Designing a minibinder against a MarR family regulator

Our target, all or part of a MarR family transcriptional regulator from Eubacteriales, had this sequence: MKDVLGAFNQLQKAYRKYCYQAVAPLGIKMSEMLCVLYLYNFPDEDTAHAIAQYSQLSAGMVSKSLESLREAGYICSQKDEQDNRIYHLHLTEKAQELVKRLRVAQSYFISEVAQGISGEEFRQVAEVAERMLENLAEHPQLGEGARSKEE

Our starting point was this 78-residue minibinder: DDEYEFAIIIILILIIALAYYYFKDDDGMSEEEKQNKILKIFGIAQRLFNALQKLKKGDGDPDEIEKLIREAKKLLGI

The site had two faces. A largely hydrophobic stretch, including target Leu5, Phe8, Ile110, Phe122 and Val125, received the binder's first helix and part of its second. A more polar region, including target Asn41, Glu45, Tyr54, Arg103 and Gln106, met the second and third helices. All structures and outcomes here were computed, so they are plausible predictions that no experiment has checked.

1. We began with R47K, in the binder's second helix, where Arg47 lay against target Phe42 and Tyr54 and formed a salt bridge with Glu45. Predicted affinity decreased. Lysine kept the bridge and the Tyr54 contact but traded target Phe42 for Tyr38, while binder Ile44, Lys54 and Glu64 lost contacts. Charge alone was apparently insufficient, and arginine's flat guanidinium group may have suited this aromatic patch better.

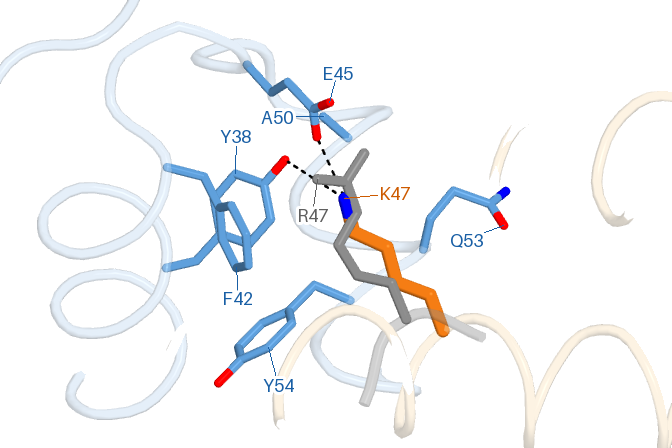
R47K beside target Tyr38, Phe42, Glu45 and Tyr54, with the old side chain gray, the new one orange and target residues blue. Each close-up shows one of several predicted models, with close polar atoms joined by dashes; only those that persist from model to model count as bonds in the text.

2. G43N added an amide side chain to the second helix, where Gly43 only grazed target Asn41 and Phe42. It was predicted to diminish binding greatly. No reliable binding arrangement emerged, so we could only suspect that asparagine was hard to accommodate in these surroundings.

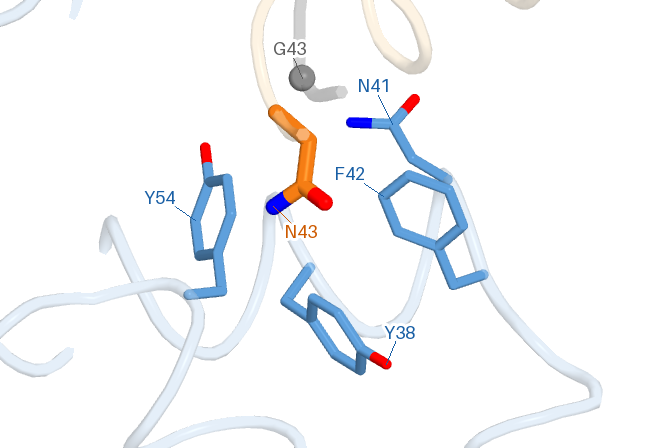
G43N near target Tyr38, Asn41, Phe42 and Tyr54.

3. I38Y replaced a second-helix isoleucine that rested on target Ile110. This substitution was predicted to be deleterious. The tyrosine's contacts were uncertain, but its long, hydroxyl-tipped ring may have fitted poorly into a compact aliphatic contact.

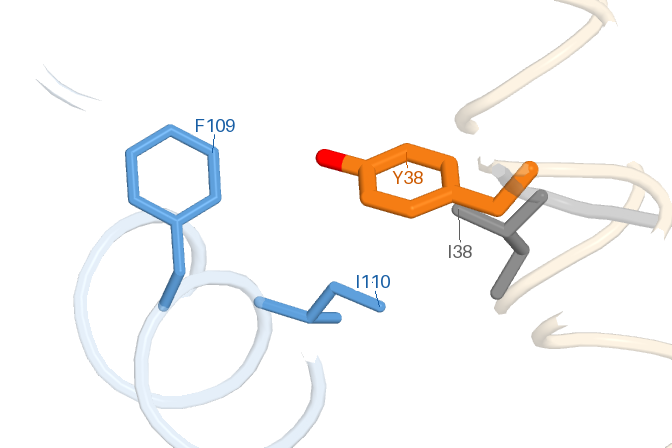
I38Y beside target Phe109 and Ile110.

4. K67L took us to the third helix, where Lys67 formed a salt bridge with target Glu45. Predicted affinity decreased sharply, and the mutant could not be placed with confidence. Leucine cannot pair with a carboxylate, so losing the bridge was a likely cause.

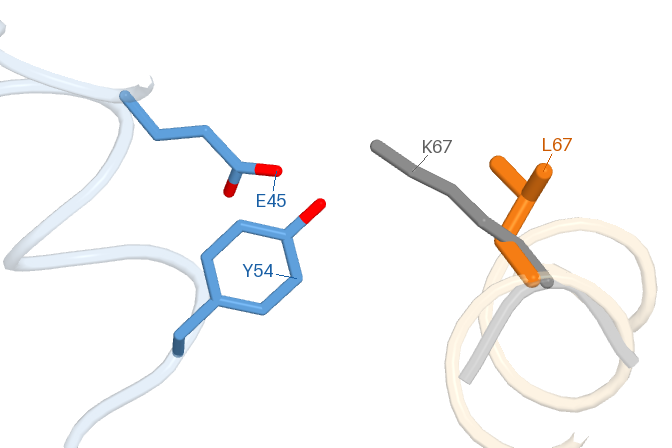
K67L laid onto the parent's pose, near target Glu45 and Tyr54.

5. L39H/A45S/F49A/N50T changed the second helix. Binder Leu39 touched target Gln106 and made a backbone hydrogen bond to Asn41. Ala45 met target Phe8, Phe49 covered target Leu5, Phe8 and Asn9, and Asn50 touched target Ser55 and hydrogen-bonded to Gln56 and the Tyr54 backbone. The set was predicted to be strongly deleterious, leaving no dependable structure. Lost hydrophobic surface was a plausible reason, though no single substitution could be blamed.

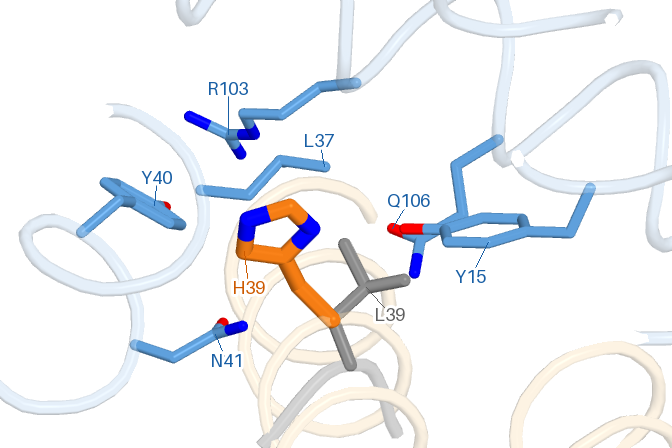
L39H among target Tyr15, Asn41, Arg103 and Gln106.

6. N36S shortened a second-helix asparagine that hydrogen-bonded to target Arg103. It was predicted to diminish binding severely. The new contacts were unresolved, but serine, although polar, may have been too short to reach the arginine.

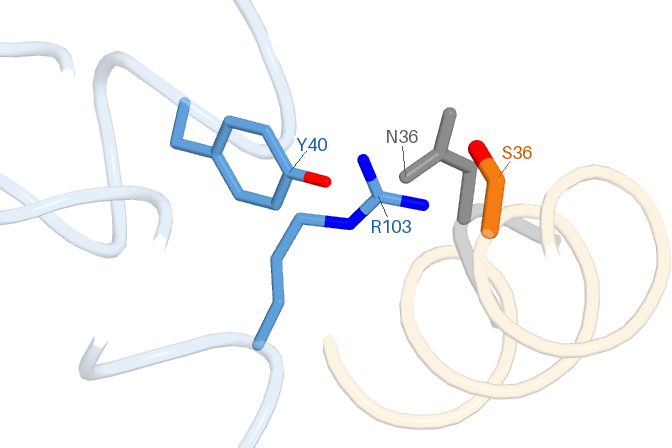
N36S near target Tyr40 and Arg103.

7. Next came Y21R/N36Q/F42Y/Q53L. Tyr21, in the binder's first helix, leaned on target Phe122 and Arg123. In the second, Asn36 bonded to target Arg103, Phe42 sat against target Phe8, Gln12 and Tyr15, and Gln53 just brushed target Leu5. Predicted affinity decreased steeply, and the complex was poorly defined. Adding charge or a hydroxyl at aromatic contacts may have hurt, but the effects could not be separated.

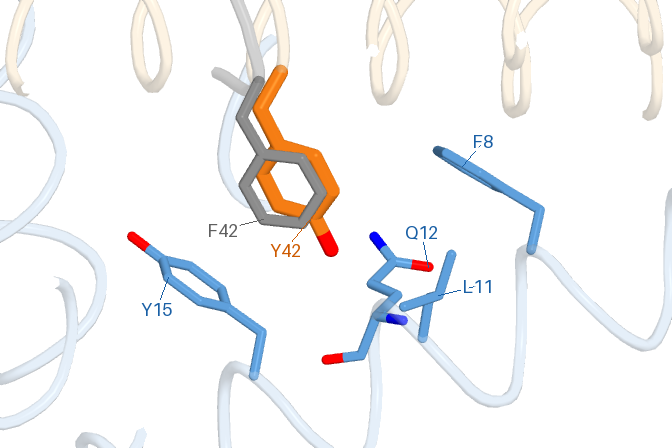
F42Y facing target Phe8, Leu11, Gln12 and Tyr15.

8. G43F returned to binder Gly43, with its marginal contact to target Asn41 and Phe42. The substitution was predicted to be deleterious, though less so than G43N. Without a trustworthy placement the reason stayed open, and bulk alone would not explain why the larger residue cost less.

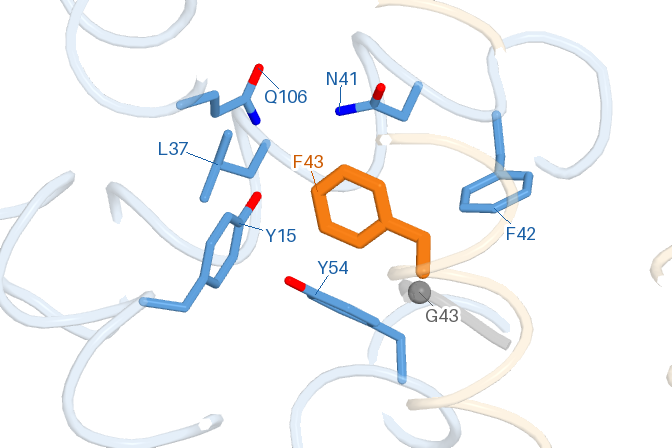
G43F among target Tyr15, Asn41, Phe42 and Gln106.

9. I16Q/Y21E/F49W/I69F spanned all three helices. Binder Ile16 touched target Phe8, Tyr21 met target Phe122 and Arg123, and Phe49 met target Leu5, Phe8 and Asn9, while Ile69 had no consistent target partner. Together they were predicted to diminish binding greatly. No clear binding mode remained. Polar groups on the hydrophobic face, or crowding by larger rings, could have contributed.

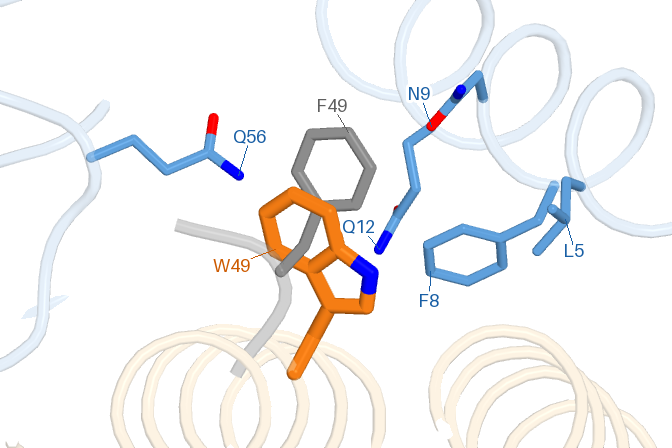
F49W near target Leu5, Phe8, Asn9 and Gln12.

10. F49L changed only the binder ring lying over target Leu5, Phe8 and Asn9. A large decrease in predicted affinity followed. The leucine could not be reliably located, but hydrophobicity alone seemed insufficient, perhaps because this patch needed phenylalanine's broad, flat surface.

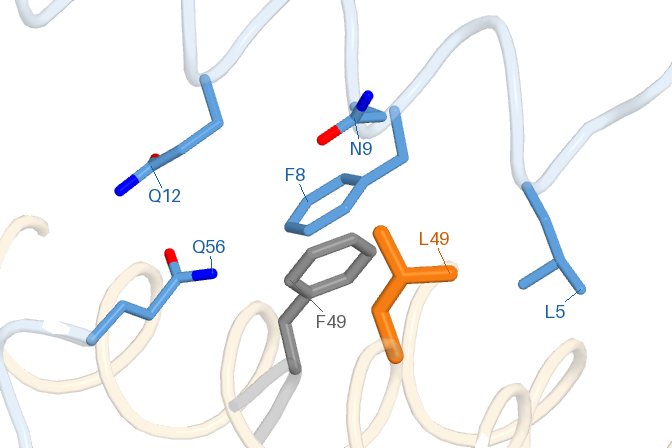
F49L near target Leu5, Phe8, Asn9 and Gln12.

11. L39I moved the side-chain branch of binder Leu39, which touched target Gln106 and bonded through its backbone to Asn41. It was predicted to boost binding. Isoleucine kept both interactions and also reached target Ile110, while binder Gln35 gained contact with target Ser107. Branching nearer the backbone probably filled this space better. This mutant became the parent sequence.

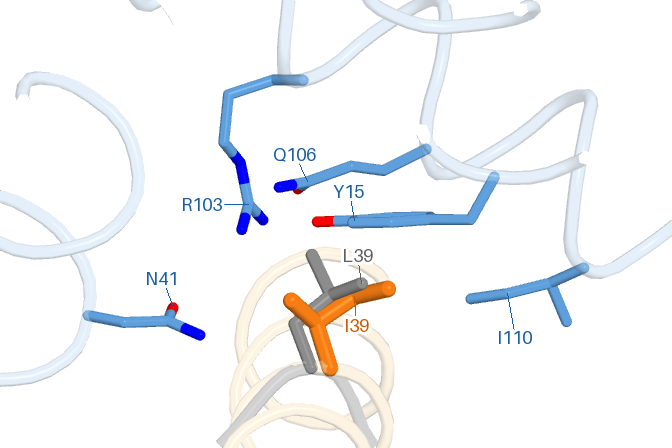
L39I among target Asn41, Gln106 and Ile110.

12. G43N was then tried with Ile39 present, binder Gly43 still scarcely reaching target Asn41 and Phe42. It was again predicted to be strongly deleterious. No convincing complex formed to explain why, but Ile39 was evidently not enough to accommodate the asparagine.

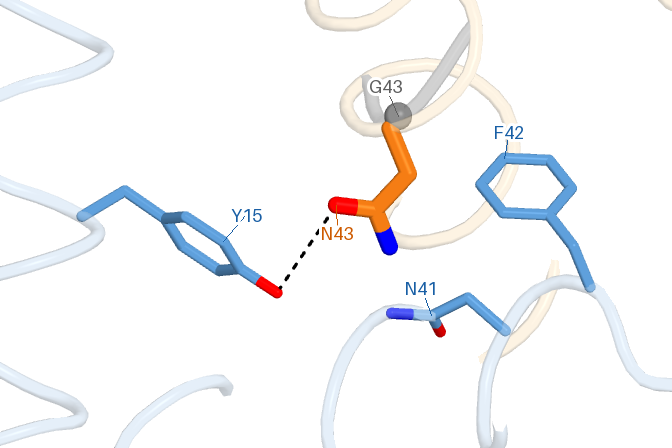
G43N beside target Tyr15, Asn41 and Phe42.

13. I10F/F42L/F49L/E66D followed. In this parent, binder Ile10 had no persistent target contact and Glu66 skimmed target Gln141. Binder Phe42 nestled among target Phe8, Leu11, Gln12, Tyr15 and Phe109, and Phe49 lay on target Leu5 and Phe8. Predicted affinity decreased greatly, and the geometry was uncertain. F49L had already been costly alone and might have sufficed, so the other substitutions could not be judged.

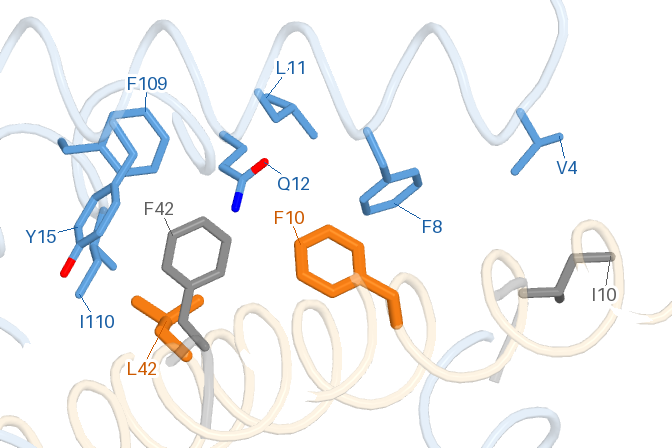
F42L and I10F with target Val4, Phe8, Leu11, Tyr15 and Phe109.

14. L18R put a charge on the first helix, where Leu18 now lacked a stable target contact. It was predicted to diminish binding substantially. Arginine formed a salt bridge with target Glu130, but the binder shifted. Its Ile9, Ile10 and Leu14 gained contacts, while Gln35 lost hydrogen bonds to target Arg103 and Gln106, and Ile39 left target Ile110. The new bridge apparently did not repay the costs of this arrangement.

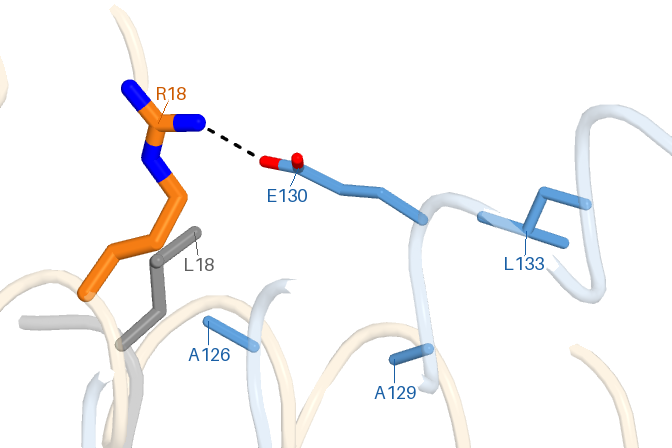
L18R near target Ala126, Ala129, Glu130 and Leu133.

15. L14W/G43N/Q46F/N50Y altered the first two helices. Binder Leu14 had no regular target partner, Gly43 grazed target Asn41 and Phe42, Gln46 touched target Gln12, and Asn50 touched target Gln56. Predicted affinity increased greatly, and this mutant became the parent sequence. Trp14 covered target Ala126, Ala129 and Leu133, and Phe46 met target Leu11, Gln12 and Tyr15. Tyr50 lay along target Tyr54, Ser55 and Gln56, hydrogen-bonding to the Ser55 backbone, while Asn43 hydrogen-bonded to target Tyr15, Asn41 and Gln106. The binder shifted, gaining contacts through Ile9 and Ile10 and losing some through Gln35. The rings probably buried more surface, and the shift may have let asparagine, twice unfavorable alone, find its partners. The credit belonged to the combination.

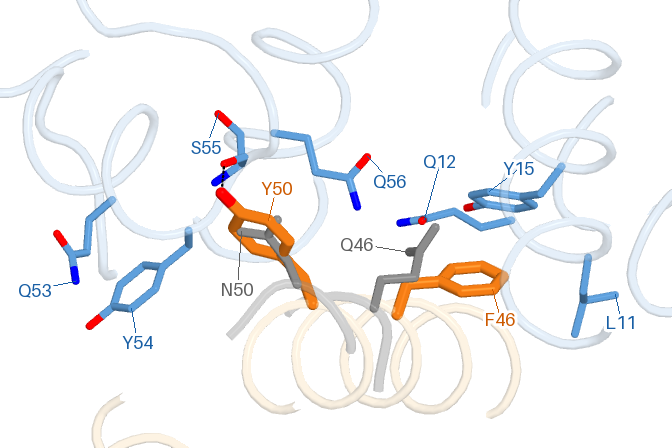
N50Y and Q46F with target Leu11, Gln12, Tyr15, Tyr54, Ser55 and Gln56.

16. Y20F removed the hydroxyl from first-helix Tyr20, which hydrogen-bonded to the backbone of target Ile110 and rested against Ile110, Ala114 and Phe122. It was predicted to be roughly neutral, and the parent sequence was retained. Phenylalanine kept the packing and added target Val113. Other contacts came and went, with binder Asn43 losing its bond to target Gln106. The ring seemed to matter more than the hydroxyl.

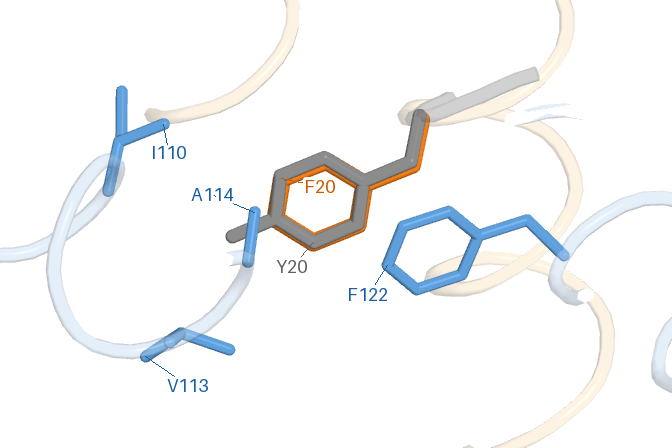
Y20F among target Ile110, Val113, Ala114 and Phe122.

The best design overall was mutant 15, carrying L14W/L39I/G43N/Q46F/N50Y, with a confidently modelled interface and predicted binding far better than at the start: DDEYEFAIIIILIWIIALAYYYFKDDDGMSEEEKQNKIIKIFNIAFRLFYALQKLKKGDGDPDEIEKLIREAKKLLGI

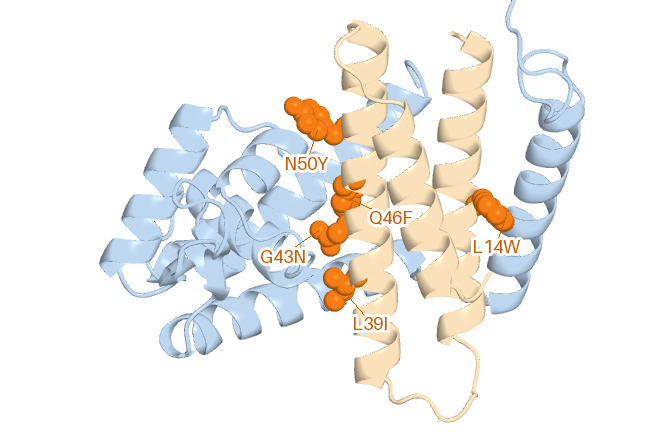
The whole final complex, target pale blue and binder pale orange, with side chains that differ from the start as orange spheres.

So what did this target want? Along the binder's first helix, the predictions favored a hydrophobic face, with Trp14 over target Ala126, Ala129 and Leu133, and either tyrosine or phenylalanine at position 20. On the second helix, they favored isoleucines at 38 and 39 against target Ile110, and phenylalanine at 49 over target Leu5 and Phe8. Binder Tyr21 and Phe42 also carried the interface, though neither was tested alone. The largest predicted gain came when Trp14, Phe46 and Tyr50 arrived together with the hydrogen-bonding Asn43.

On the polar side, the predictions favored keeping binder Asn36 opposite target Arg103, and binder Arg47 and Lys67 around target Glu45. They disfavored shortening or neutralizing those partners, shrinking Phe49, placing tyrosine at 38 or arginine at 18, and putting asparagine or phenylalanine at 43 as a lone substitution.